Engineer: What is the target, and where is the site?

Analyst: It is a RelE/ParE family toxin from a type II toxin-antitoxin system in Rhodospirillales. The site is mostly helical, with a strand alongside.

Engineer: The target sequence is: MKRPLPLLITETAQNDLADIWAFIAEDNHDAASRLIHEIGERFDPLCQNPEMGPKRDGLSPGLRVCIHRNYAIYYRIIPSGLVILRVLHGARDNTAQFDPK

The starting nanobody, numbered sequentially rather than by an antibody scheme, is: QVQLVESGGGLVQAGGSLRLSCAASGYSIDELNIGWFRQAPGKEREGVAAMINGGRLLLYADSVKGRFTISRDKGKNTVYLQMDSLKPEDTATYYCAALGYVGGKFSETQWGQGTQVTVSS

Predicted complex (target, then binder):
């Protein structure tokens, strides 16, 4: 029986979500709010099954990703829980969003 | 059906503070996604701050980060927007909104009637 990991959301990830919300809300605030709500709901399955997202060690050691629509939820498993690091549109160049190796 | 009533607007000098209130009825604020929006004359309505997923996510527009804080009081079923370090550019009608998720189901956004905030230089 698996216990869900505690969820940690970084300030940077919250800023990512705020930027997504504000960008879409210029044209459709209902769609923006629904998307952010849905992204937030994806965090619960990740906490229950942290290894479900594929590794992206090439971007940063220990990094994993979960996709929702066209948005990538980047996260890491740490001793204290599951940390949501970034939420980015999949078409963006994400190399610079994570520290250079 | 949710009903939202904004209050706390007014006239304030630049650098001052105001606290806006959004009293909800019909649903617990724990069942709602609540946002603050603003609209200045001649501009489109823009998102300011939001409380999503029962407060797990607190979102702020870049223009208000570090100056505005969204919060809640469950006992009063009320969401607040504390606005500090106000600038003339913050002048607008501020709206509280129930954002597309009411009682565990998606719905169209439901708006309050708005409260005026005017920041003089």
């Amino acid at each position: 029986m698996k216990r869900p990991l505690p969820l940690l959301i970084t300030e940077t990830a919250q800023n990512d979500l705020a930027d997504i919300w504000a960008f879409i809300a210029e044209d459709n605030h209902d769609a923006a709010s629904r998307l952010i709500h849905e992204i937030g709901e994806r965090f619960d399955p990740l906490c229950q099954n942290p290894e479900m997202g594929p590794k992206r060690d090439g971007l940063s050691p220990g990094l994993r990703v979960c996709i929702h629509r066209n948005y990538a939820i980047y996260y890491r498993i740490i001793p204290s829980g599951l940390v949501i690091l970034r939420v980015l549109h999949g078409a963006r160049d994400n190399t610079a969003q994570f520290d250079p190796k | 059906q949710v009903q939202l009533v904004e209050s706390g607007g007014g006239l304030v000098q630049a650098g001052g503070s105001l606290r806006l209130s959004c009293a909800a009825s019909g649903y617990s604020i724990d069942e709602l996604n609540i946002g603050w929006f603003r609209q200045a004359p001649g501009k489109e309505r823009e998102g300011v701050a939001a409380m999503i997923n029962g407060g797990r996510l607190l979102l702020y527009a870049d223009s208000v980060k570090g100056r505005f804080t969204i919060s809640r009081d469950k006992g009063k079923n009320t969401v607040y927007l504390q606005m500090d370090s106000l600038k003339p550019e913050d002048t607008a009608t501020y709206y509280c909104a129930a954002l597309g998720y009411v009682g565990g189901k998606f719905s169209e956004t439901q708006w309050g009637q708005g409260t005026q905030v005017t920041v003089s230089s």

Analyst: All structures and binding outcomes here are computed, not measured. The binder's CDR2 covers a largely nonpolar target patch around L17, W21 and I36, while CDR3 meets target D30, S33, R34 and H37.

Engineer: In the model, does I52K/Y101T tighten or loosen the complex?

Analyst: It loosens it greatly, leaving no reliable pose. Binder I52 originally rests on target I36 and H37, and Y101 on H37. Burying a charge or removing the ring could each be costly.

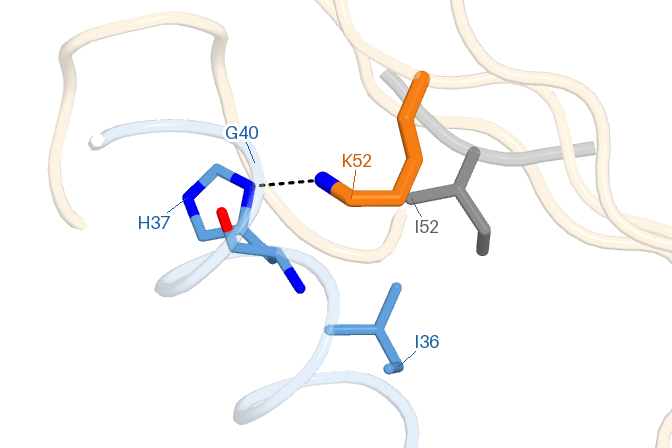
I52K near target I36, H37 and G40, with the old side chain gray, the new one orange and target residues blue. Dashes in these pictures mark polar contacts in a single prediction; the text goes by what most predictions agree on, which may be fewer bonds.

Engineer: Suppose L59R/Y101T were present. Would predicted binding be poorer?

Analyst: Yes, far poorer. Binder L59 nestles among target L17, A18, W21 and I36, an unlikely home for a charge. The pose shifts, with R59 only grazing target A22, and T101 grazing I36.

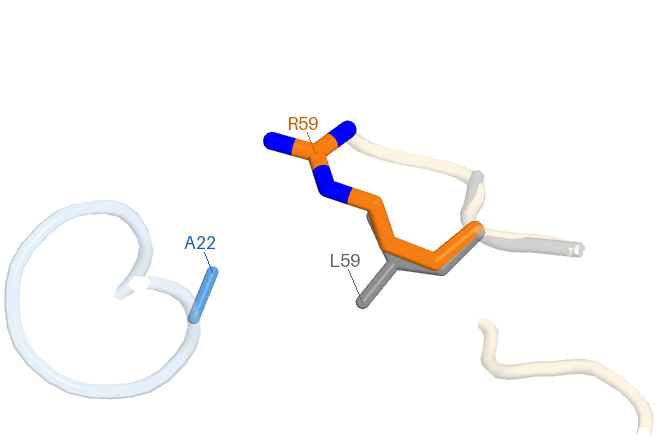
L59R near target A22, with the old binder overlaid on the new pose.

Engineer: Is N33I/L57A predicted to be better, worse or a tie?

Analyst: Much worse, with no dependable pose. Isoleucine cannot make the hydrogen bond from CDR1's N33 to target H37, and alanine offers target L17 less surface than leucine does.

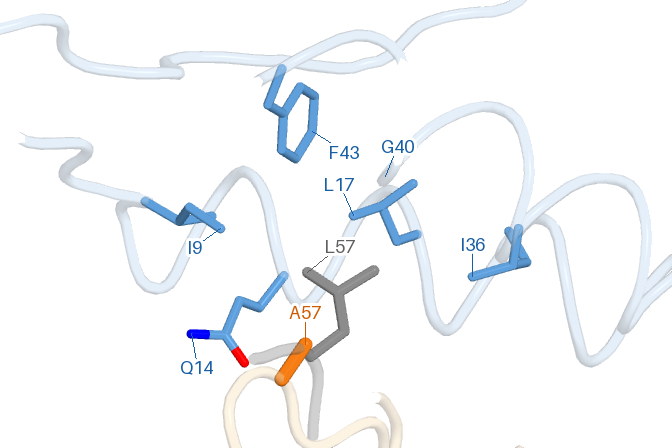
L57A overlaid on the earlier pose, with target I9, Q14, L17, I36, G40 and F43.

Engineer: Is modelled binding gained or reduced with L58S/L59Y?

Analyst: Sharply reduced, and the binder's placement becomes uncertain. Its L58 only brushes target Q14, so I suspect tyrosine crowds the niche at 59, though neither change appears alone.

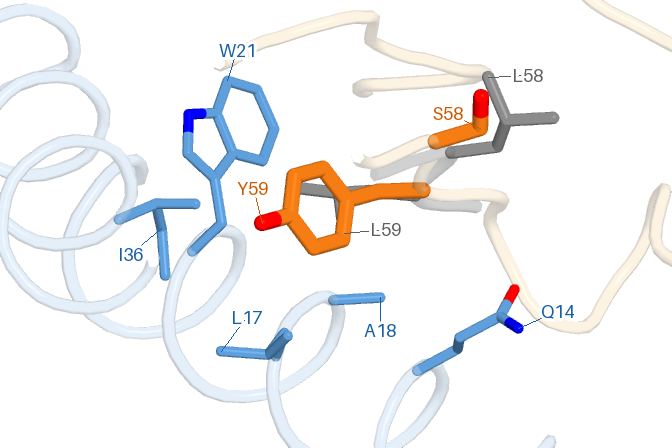
L58S/L59Y with target Q14, L17, A18, W21 and I36.

Engineer: Should I expect Y101R/F106M to boost binding?

Analyst: No, expect a decline. Methionine keeps phenylalanine's contact with target R34, but arginine hardly reaches H37, where tyrosine packs. A positive charge near target R34 may also be unwelcome.

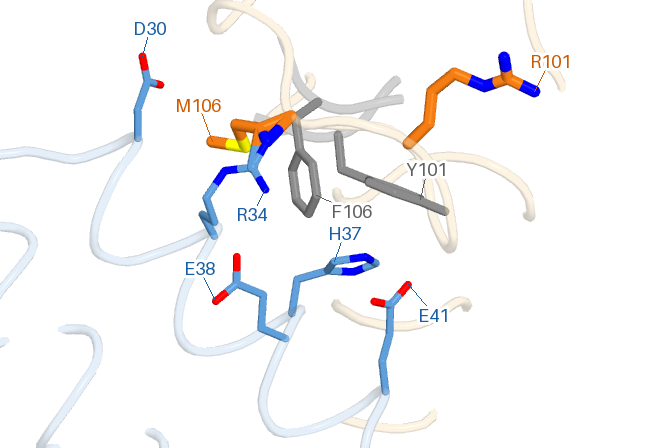
Y101R/F106M with target D30, R34, H37, E38 and E41.

Engineer: Which way does predicted binding move with L99G/T109E?

Analyst: Downward. Glycine gives up leucine's packing on target S33. Binder T109 hydrogen-bonds to target D30, and although glutamate still bonds to that residue's backbone, it puts two negative charges together.

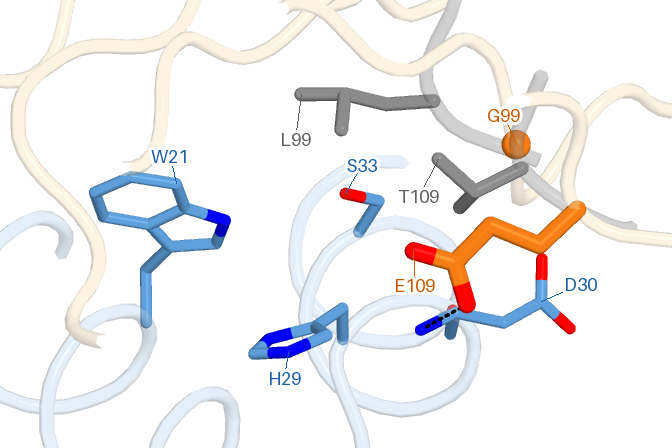
L99G/T109E with target W21, H29, D30 and S33.

Engineer: Does L59I/Y101T tighten or loosen the modelled complex?

Analyst: It loosens it severely, and no convincing pose emerges. Isoleucine preserves the nonpolar character at 59, so its different branching or the lost tyrosine ring against target H37 may be responsible.

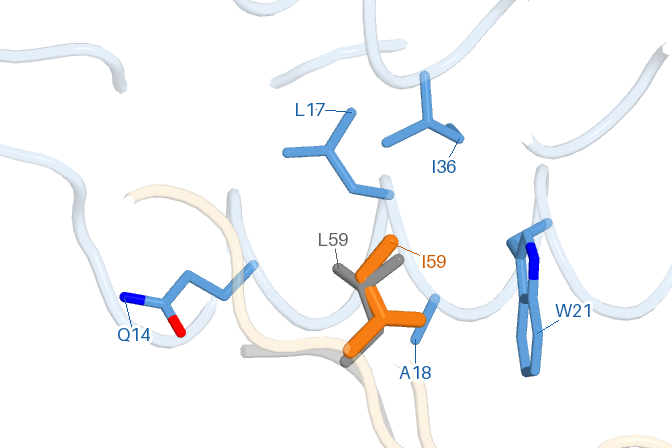
L59I with target Q14, L17, A18, W21 and I36.

Engineer: With L99K/G100A, would the model give a poorer binder?

Analyst: Yes, a poorer one. Lysine forms a salt bridge with target D30, but packing on S33 goes, as does binder T109's backbone hydrogen bond to D30. Position 100 makes no lasting contact either way. The new charge pair apparently fails to compensate.

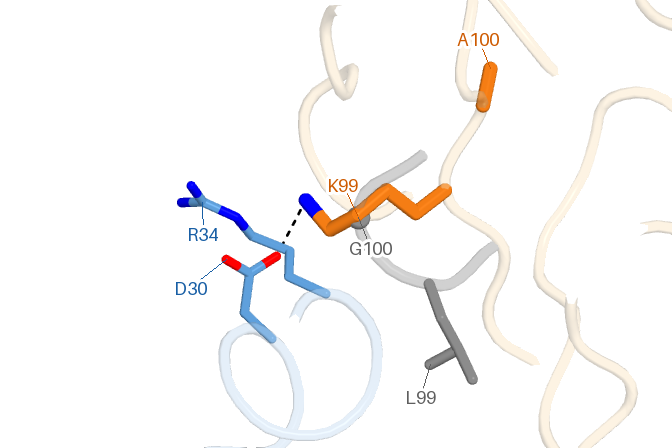
L99K/G100A near target D30 and R34, with the old binder overlaid on the new pose.

Engineer: What is the prediction for A50V/I52F: better, worse or a tie?

Analyst: Better. Valine stays on target W21, while phenylalanine lies on S33 and I36, where isoleucine meets I36 and H37. Binder L57 also picks up target I9. Larger nonpolar side chains plausibly fill the interface more fully. Both changes carry forward into the best design so far.

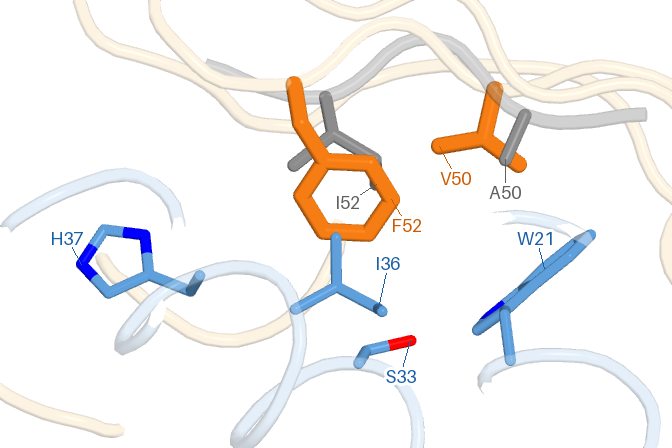
A50V/I52F with target W21, S33, I36 and H37.

Engineer: On that design, is predicted binding gained or reduced with N33H/T109E?

Analyst: Heavily reduced, without a trustworthy pose. Both replaced residues hydrogen-bond to the target, N33 to H37 and T109 to D30. Histidine may be too bulky, and glutamate again risks repulsion from D30.

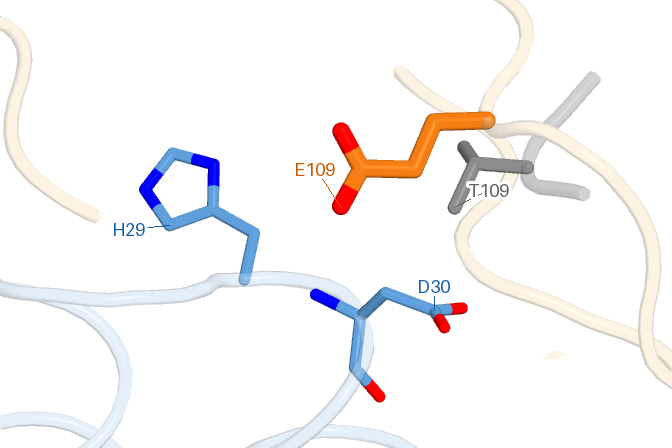
T109E with target H29 and D30.

Engineer: Should I expect a boost from N53L/L59I?

Analyst: No, a decline is predicted. Leucine at 53 adds packing on target F43 but loses asparagine's hydrogen bond to the G40 backbone. Isoleucine at 59 touches the same residues as leucine, so the lost bond is a reasonable suspect.

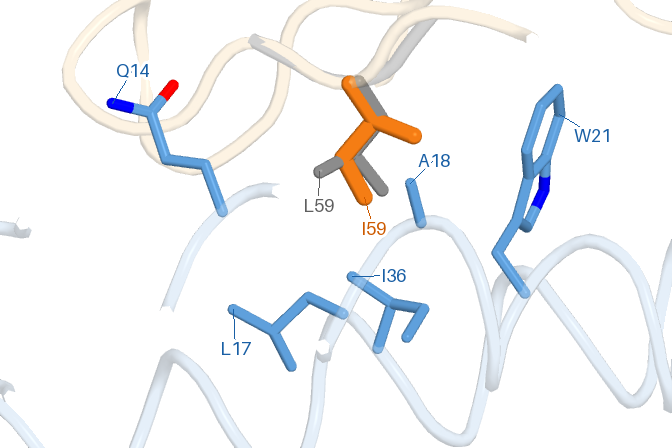
L59I in the N53L/L59I variant, with target Q14, L17, A18, W21 and I36.

Engineer: Where does modelled binding go with L58F/Y101W?

Analyst: Down. Position 58 keeps its hydrogen bond to target Q14, which uses the binder's backbone. Tyrosine 101 now spans target R34 and H37, whereas tryptophan meets only H37, so a bigger ring need not cover more.

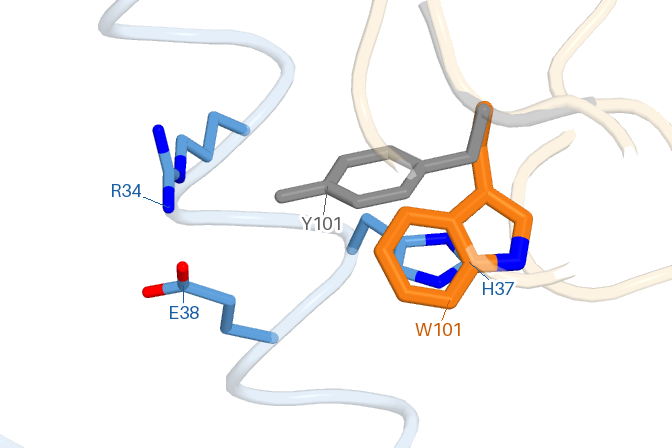
Y101W with target R34, H37 and E38.

Engineer: In the model, does N33D/L57F tighten or loosen the complex?

Analyst: It loosens it. Aspartate retains the hydrogen bond to target H37, and phenylalanine adds I36 and G40 to leucine's I9, L17 and F43. These contacts don't explain the decline.

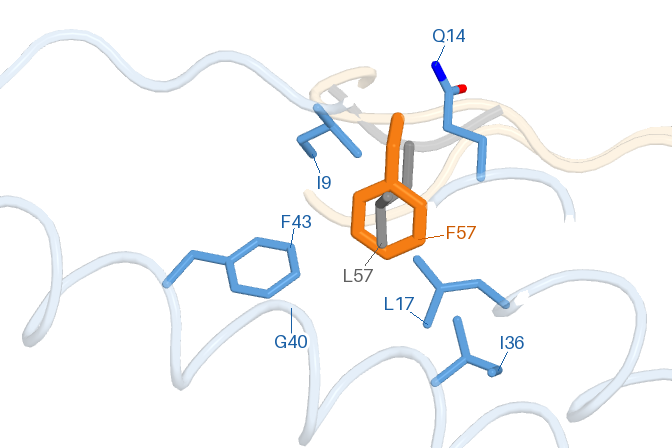
L57F with target I9, Q14, L17, I36, G40 and F43.

Engineer: Suppose we have V50F/R56L. Is predicted binding poorer?

Analyst: No, it is better. Phenylalanine offers target W21 a broad ring. Leucine gives up arginine's salt bridge to target D44 but covers I9 as well as L7, suiting that nonpolar strand. Binder N53 shifts its hydrogen bonding from target G40 to H37 and E41. The pair shares the credit and joins the best design so far.

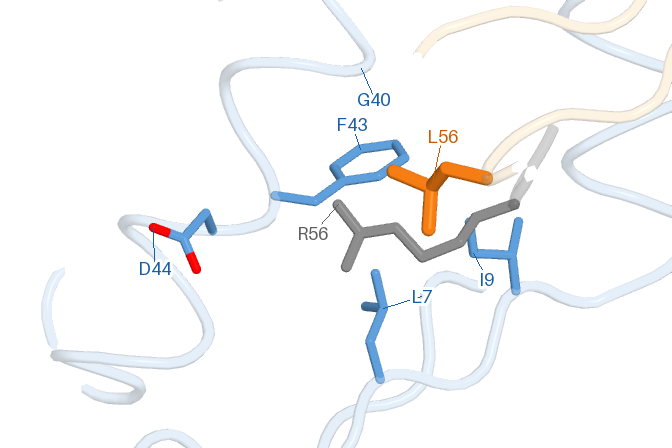
R56L with target L7, I9, G40, F43 and D44.

Engineer: Against that, does the model call L58M/Y101H better, worse or a tie?

Analyst: Far worse. The backbone bond from 58 to target Q14 survives, but histidine holds only R34, losing tyrosine's H37 contact. Binder F106 also leaves R34, and T109 loses its backbone bond to D30, suggesting a wider disturbance of CDR3.

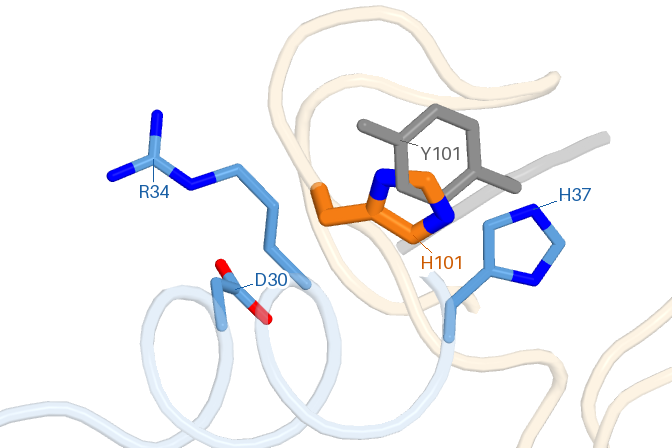
Y101H near target D30, R34 and H37, with the old binder overlaid on the new pose.

Engineer: Is computed binding gained or reduced with L57Y/L99I?

Analyst: Greatly reduced. Tyrosine reaches well beyond leucine's target partners I9 and L17, even hydrogen-bonding to the I36 backbone, and isoleucine settles on S33. Yet binder F52, N53 and Y101 lose packing on target H37, G40 and R34 respectively. Bulk at 57 may displace other contacts.

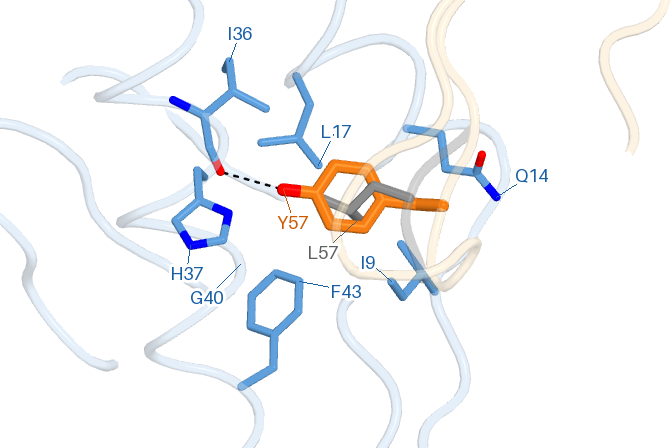
L57Y with target I9, Q14, L17, I36, H37, G40 and F43.

Engineer: Should I expect L59V/F106Y to improve binding?

Analyst: No, expect a steep decline. Tyrosine keeps phenylalanine's contact with target R34. The shorter valine touches A18 and W21, losing leucine's reach to Q14 and L17. Binder L57 and Y101 also release target I9 and R34.

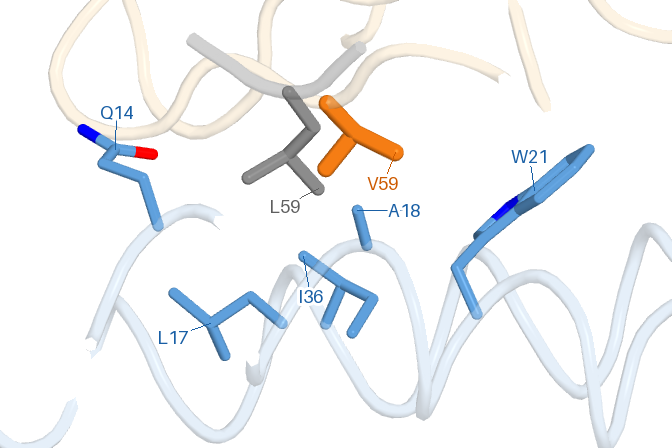
L59V with target Q14, L17, A18, W21 and I36.

Engineer: Which design is best overall?

Analyst: The one carrying A50F/I52F/R56L, which has a confidently modelled interface and far better predicted binding than the start: QVQLVESGGGLVQAGGSLRLSCAASGYSIDELNIGWFRQAPGKEREGVAFMFNGGLLLLYADSVKGRFTISRDKGKNTVYLQMDSLKPEDTATYYCAALGYVGGKFSETQWGQGTQVTVSS

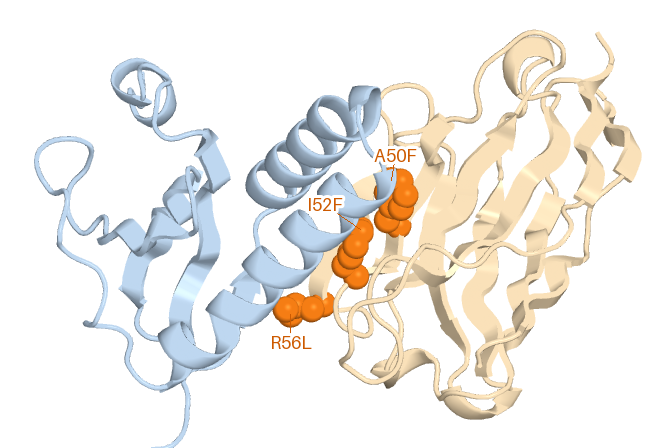
The final complex, target pale blue and binder pale orange, with side chains that differ from the start as orange spheres.

Engineer: So what does this target want from a binder?

Analyst: The predictions favor a nonpolar CDR2 face: phenylalanine at 50 against target W21, phenylalanine at 52 over S33, I36 and H37, and leucine at 56 on L7 and I9. They favor keeping leucine at 57 and 59, around target L17, and the rings of binder Y101 and F106 on target R34, with Y101 also covering H37. Neutral hydrogen bonders complete the interface: binder N33 and N53 to target H37, and T109 to D30.

They disfavor charge at 52 or 59, an acid facing target D30, aromatic bulk at 57, and replacing Y101. Every round pairs its changes, so these preferences are inferences, and extra contacts or a salt bridge alone do not ensure better predicted binding.